# Minibinder variants against a BsuPI domain-containing protein

The target is the intracellular proteinase inhibitor BsuPI domain-containing protein from Actinomycetota.

Target sequence: MSGQPPDEVPSASGVEAFDGFDLQVMTDRTVYAPTQTVRISVTAANQGPRFVEHHYPGWQRYILSVRDERHREVAIDELDRTASTMAVDRWLPGQIAIWPSYWSQHRGPLVPAWSDEPPGPRAEPGRYRIRVDWLGREPGSRMRLAEAWSPFFELT

Starting binder sequence: MKLPLSIWIIKLDDKDLRATFYTKNKKGQIFSKAYIITPKTTLADLWKIQDEFIEEAKNDPEFKKYLN

Predicted starting complex, target first:
């Protein structure tokens, strides 16, 4: 088994696999006009032949951030530190879960669906990627957190 | 698309999958619905189903009380 990959962004596939579990991040377009919402899907799948159990530190399954081409954080759906209930998912072989998410092209926190908070400034035109850091771990596992990246997309 | 959403998919048999869509309102009440899909169903297809699902949730008498 090769060592940990370098700090650079992985290839454009956006798929991360660990022990038969796949994590993929996609956007609905590769180029966006200034007011178009970026639709994001985070897909997790148990591609292996056995049950997989994931425990999370709270209700969130992942942290999602928007990164510019130099990997700097532009926007983030930050971990909710007020949650006290730990989630547990049991993944049947072949089971898939998808979490749709949205980015308005504004810097700062990704605003919850029901929030009235004003957005930050619009991100500059340029190339961006979505990074997802998976928070689930098998009980007793010392595996590093998985991360996945969307393909590049462009804001005009 | 302001509501949180997750889609959980399981294989039913060689041809069909079941996709269950979940959302919740500000009070934490869950609205969910299952749809039969196939392995050929695309992300674009799922986004169309999502739009219908969210509209149905927004019109549900009890669920819609806590959307805003």

All structures and effects on binding described here are computed predictions, not measurements.

Step 1. Substituting binder serine 6 to tryptophan is predicted to weaken binding. In the parent, here the starting design, Ser6 sits on the first strand and rests against target Trp99. The variant has no reliable pose on the target, so poor accommodation of the indole ring is only a possible explanation.

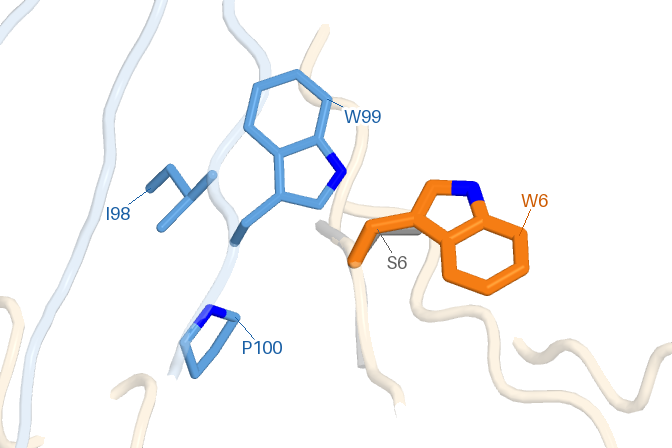
Serine 6 to tryptophan, with the old side chain in gray, the new one in orange and target Ile98, Trp99 and Pro100 in blue. Throughout, dashed lines are the polar contacts of just the one model drawn; the text follows the consensus of the predictions, so the two can differ.

Step 2. With leucine 43 to phenylalanine, predicted binding is essentially unchanged, and the parent stays. Leu43, on the binder's first helix, lies against target Ser41, whereas the phenylalanine only grazes target Thr43 and Ile98. The binder shifts, and its Trp47 loses contact with target Asp28. The larger ring seems to be tolerated without adding useful packing.

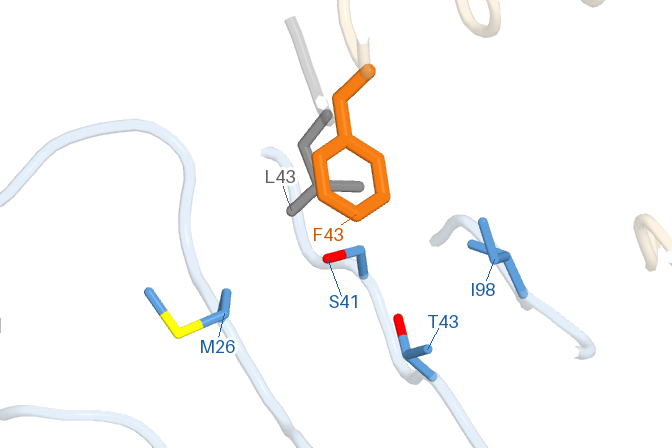
Leucine 43 to phenylalanine, with target Met26, Ser41, Thr43 and Ile98.

Step 3. Leucine 5 to valine is expected to enhance affinity, and the variant becomes the parent. Both residues contact target Pro100 from the loop just before the binder's first strand, so the contacts do not explain the gain. One possibility is that the beta-branched valine favors an extended backbone leading into the strand.

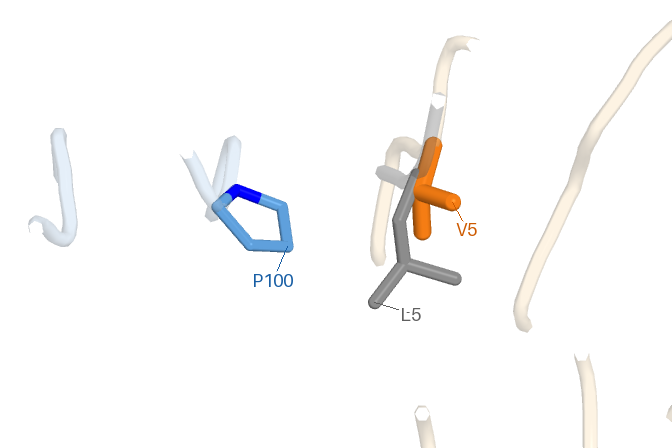
Leucine 5 to valine beside target Pro100.

Step 4. Serine 6 to phenylalanine ranks worse than the parent. The ring keeps the contact with target Trp99 and also reaches target Ala97, but binder Trp8 no longer touches Trp99. Positions 6 and 8 lie on the same face of the binder strand, so a larger residue at 6 may disturb its neighbor's packing.

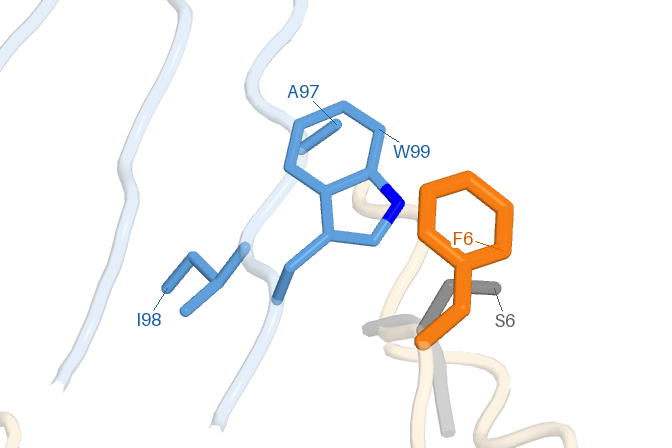
Serine 6 to phenylalanine, with target Ala97, Ile98 and Trp99.

Step 5. Tryptophan 8 to glycine greatly reduces predicted binding. From the binder's first strand, Trp8 spreads across target Asp89, Trp91, Gln95, Ala97 and Trp99, while the glycine variant cannot be placed with confidence. Glycine removes the whole side chain and makes the backbone more flexible, which probably costs both an anchor and some strand stability.

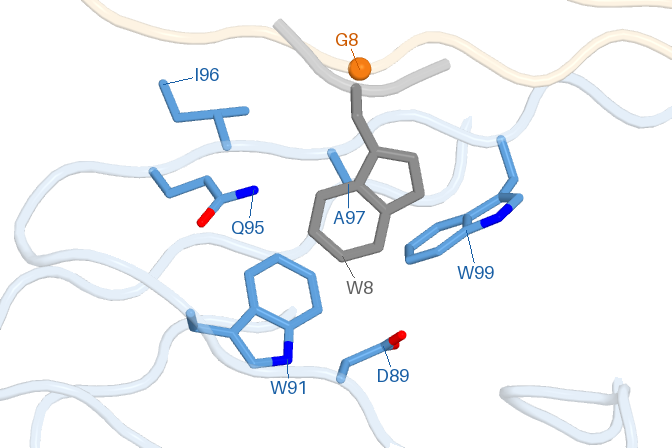
Tryptophan 8 to glycine, with target Asp89, Trp91, Gln95, Ala97 and Trp99.

Step 6. Isoleucine 7 to methionine is far inferior by the score. Binder Ile7 pairs with target Ile98 through backbone hydrogen bonding and also packs against it, joining the binder's strand to a target strand. The binding mode with methionine is uncertain. Methionine is also hydrophobic but is flexible and unbranched, which suggests that the shape and strand preference of isoleucine matter here.

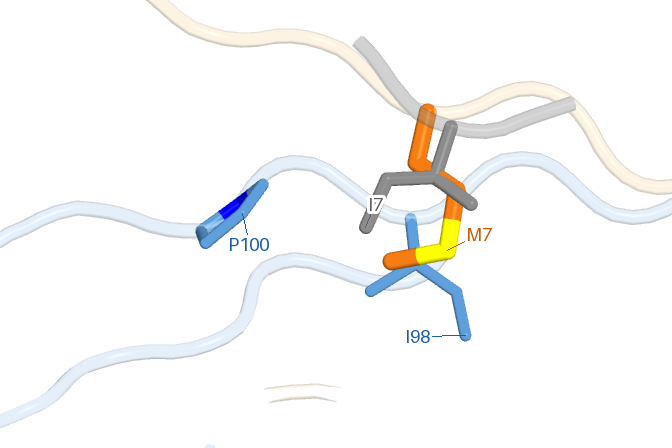
Isoleucine 7 to methionine, with target Ile98 and Pro100.

Step 7. Lysine 58 to glutamine ranks about level with the parent and is not carried forward. At this position on the binder's first helix, neither residue makes a persistent contact with the target. That is consistent with the loss of the positive charge making little difference.

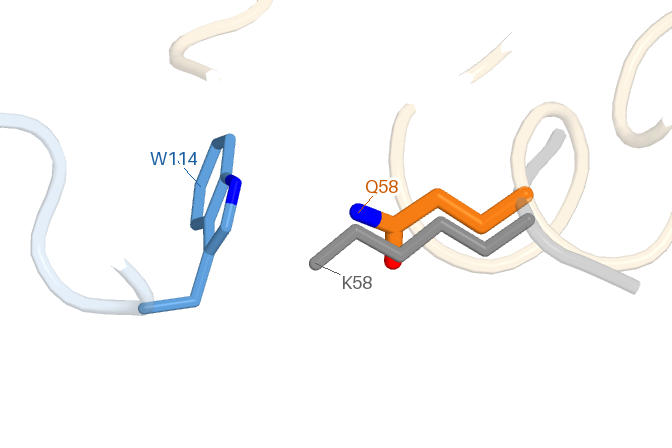
Lysine 58 to glutamine, shown with target Trp114.

Step 8. Isoleucine 9 to valine is expected to reduce affinity. On the binder's first strand, Ile9 hydrogen-bonds backbone to backbone with target Ile96 and packs against target Ile96 and Ile98. Valine keeps the backbone pairing but loses the packing, and binder Ile10 loses its contact with target Gln95. Although valine suits a strand, it has one carbon fewer and appears too short to cover these hydrophobic side chains.

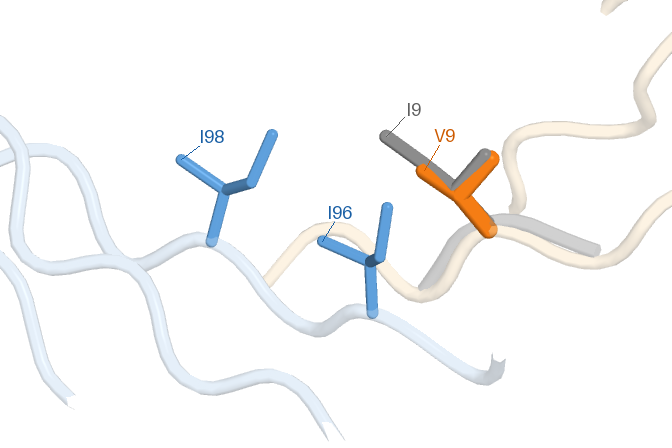
Isoleucine 9 to valine, with target Ile96 and Ile98.

Step 9. Tryptophan 8 to tyrosine is predicted to weaken binding. Tyrosine retains target Ala97 but gives up the contacts with target Asp89, Trp91, Gln95 and Trp99, and binder Ser6 also parts from Trp99. Being aromatic is apparently not enough, as the single ring covers less of this surface than the fused rings of tryptophan.

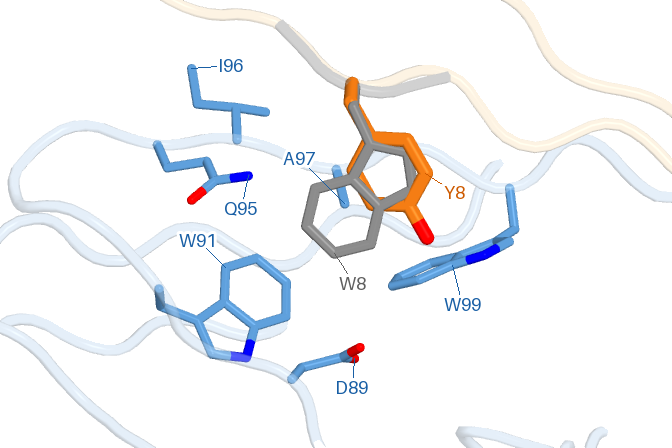
Tryptophan 8 to tyrosine, with target Asp89, Trp91, Gln95, Ala97 and Trp99.

Step 10. Tryptophan 8 to leucine ranks worse than the parent. Of the target patch under the indole, leucine touches only Gln95, and the contact between binder Ser6 and target Trp99 is again lost. Taken with glycine and tyrosine, this points to a need for a broad, flat side chain, beyond simple hydrophobicity.

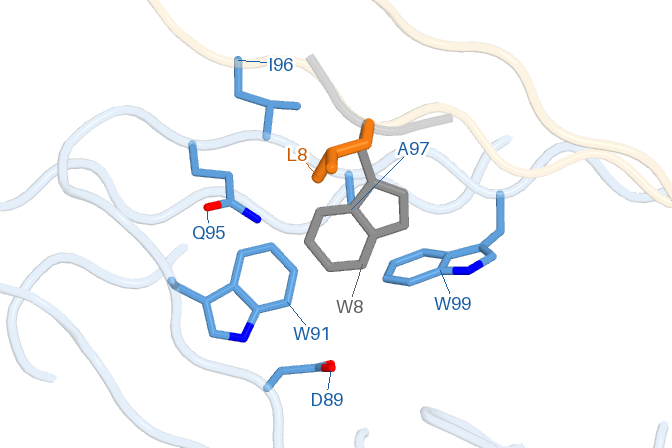
Tryptophan 8 to leucine, with target Asp89, Trp91, Gln95, Ala97 and Trp99.

Step 11. Isoleucine 7 to proline and aspartate 51 to asparagine, made together, sharply reduce predicted binding. In the parent, Ile7 pairs with target Ile98, and Asp51 on the first helix forms a salt bridge with target Arg39. The variant yields no dependable pose. Proline lacks the amide hydrogen used in strand pairing, and asparagine lacks the charge for a salt bridge, so either or both could be responsible.

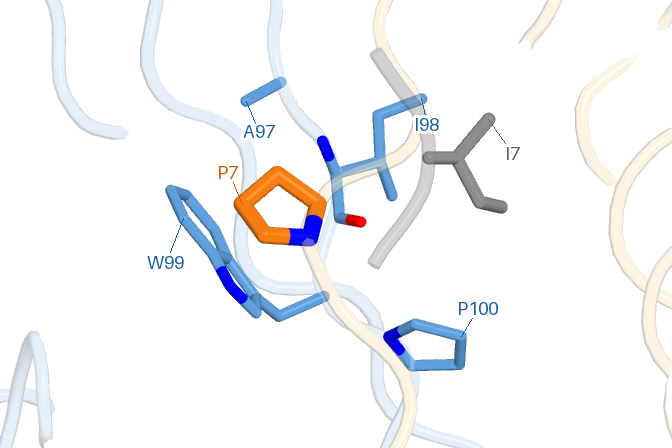
Isoleucine 7 to proline, with the variant laid onto the parent's pose beside target Ala97, Ile98, Trp99 and Pro100.

Step 12. Serine 6 to asparagine ranks far worse than the parent. Serine lies against target Trp99, but the asparagine variant is placed too uncertainly for its contacts to be read. Tryptophan, phenylalanine and asparagine are all larger than serine, which suggests a preference for a small residue. Size alone, however, does not explain why asparagine costs more than the aromatics.

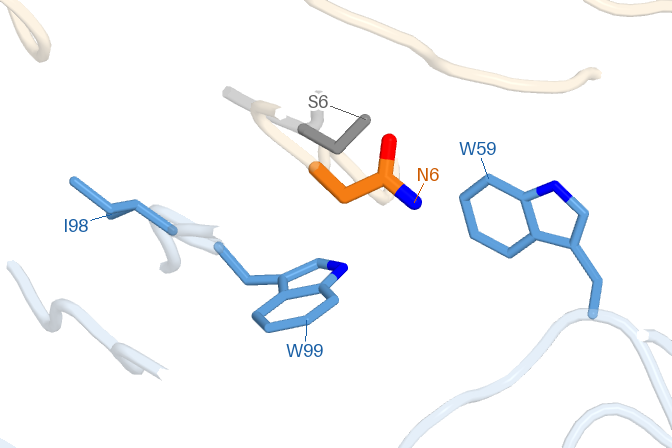
Serine 6 to asparagine, with target Trp59, Ile98 and Trp99.

Step 13. Leucine 3 to lysine is inferior by the score. Leu3, in the binder's N-terminal loop, brushes target Trp114, while lysine finds no lasting partner. Elsewhere, binder Leu43 gains contact with target Met26 and binder Trp47 with target Ile40. A nonpolar residue may be preferred near the target's indole, but these mixed changes do not clearly account for the drop.

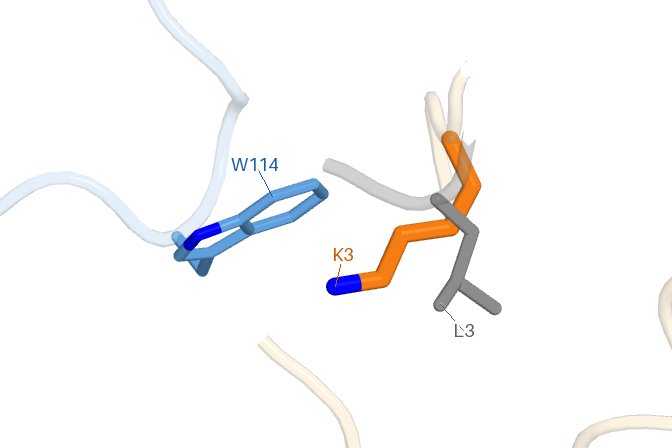
Leucine 3 to lysine, with target Trp114.

Step 14. Lysine 2 to isoleucine together with aspartate 16 to glutamate is predicted to strengthen binding, and both join Val5 in the new parent. Lys2 has no stable target contact, whereas Ile2 reaches from the N-terminal loop to target Tyr102, whose ring suits a nonpolar partner. Binder Ile10 also gains contact with target Leu92. Position 16, on the binder's second strand, makes no consistent contact with either side chain. Ile2 is the likelier contributor, but neither substitution is tested alone.

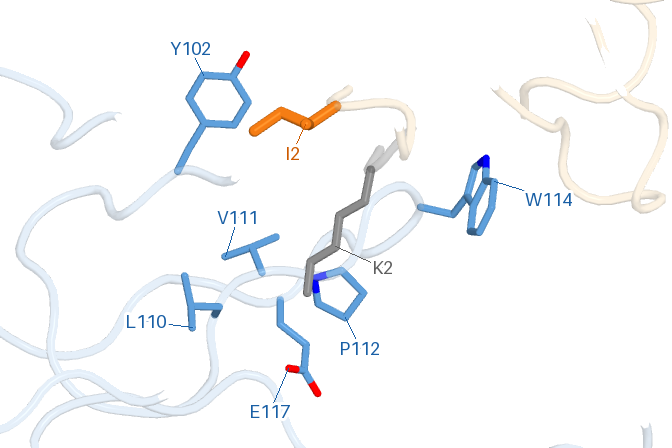
Lysine 2 to isoleucine, with target residues including Tyr102, Pro112 and Trp114.

Step 15. Glutamine 50 to asparagine greatly improves predicted binding and is carried forward. From the binder's first helix, both amides rest on target Pro100 and hydrogen-bond to target Tyr102. The differences lie elsewhere: binder Trp47 gains target Ile40 and Pro100, and binder Leu43 trades target Ser41 for Met26. Meanwhile, binder Pro4 loses target Trp114 and binder Ile10 loses target Leu92. Being one methylene shorter, asparagine may let the helix settle onto nonpolar surface while keeping the hydrogen bond.

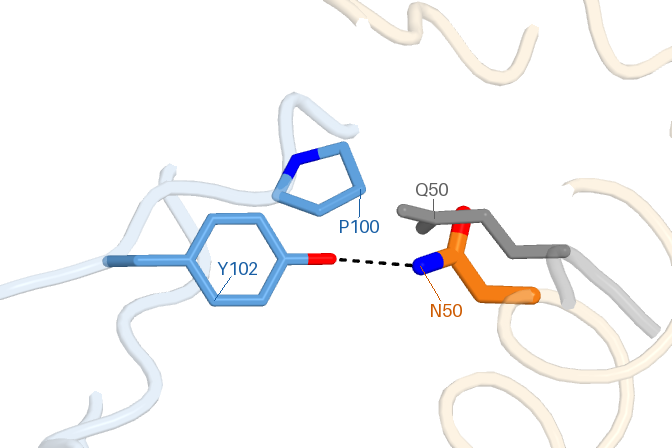
Glutamine 50 to asparagine, with target Pro100 and Tyr102.

Step 16. Leucine 67 to valine leaves predicted binding about the same, so the parent is retained. Leu67, in the binder's C-terminal loop, only skims target Trp114, and valine has no regular contact with the target. That marginal interaction seems to contribute little.

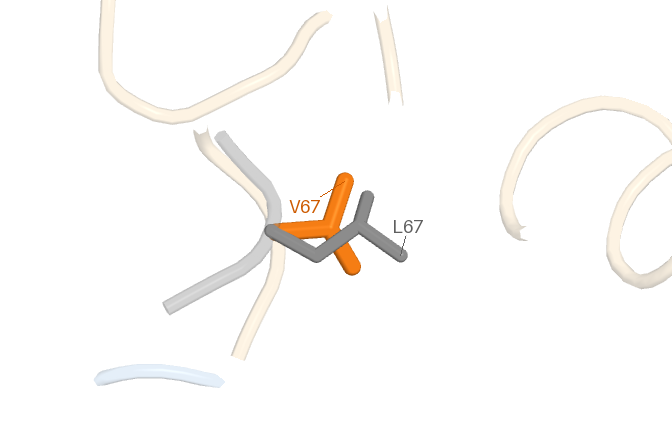
Leucine 67 to valine, with no target residue close enough to be drawn.

The best design overall carries Ile2, Val5, Glu16 and Asn50. It ranks far better than the starting binder, and its interface is predicted with confidence.

Final binder sequence: MILPVSIWIIKLDDKELRATFYTKNKKGQIFSKAYIITPKTTLADLWKINDEFIEEAKNDPEFKKYLN

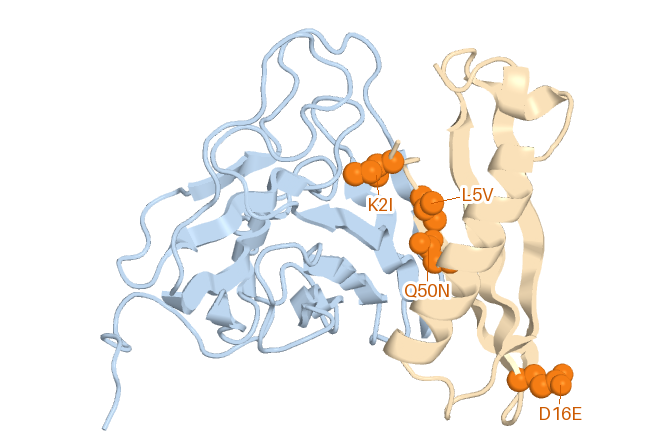
The final complex, with the target in pale blue, the binder in pale orange and the side chains that differ from the start as orange spheres.

For this target, the predictions favor a binder strand that pairs with the backbone of target Ile96 and Ile98 and covers their side chains with isoleucines at binder positions 7 and 9. On the strand's other face, they favor tryptophan at 8, lying across target Asp89, Trp91, Gln95 and Ala97, and a small serine at 6 beside target Trp99. In the preceding binder loop, valine is preferred to leucine at 5, and leucine to lysine at 3. Isoleucine at 2, against target Tyr102, is supported only in combination with binder Glu16.

On the binder's helix, the predictions favor the short amide of asparagine at 50, next to target Pro100 and Tyr102. In the best design, binder Leu43 meets target Met26, binder Trp47 lies against target Arg39, Ile40, Pro100 and Tyr102, and binder Asp51 forms a salt bridge with Arg39, although the individual contributions of Trp47 and Asp51 are untested.

The predictions argue against larger residues at binder position 6, smaller ones at 8 or 9, and methionine at 7. Proline at 7 is also suspect, though it is tested only alongside Asn51. Phenylalanine at 43, glutamine at 58 and valine at 67 offer no expected gain in affinity.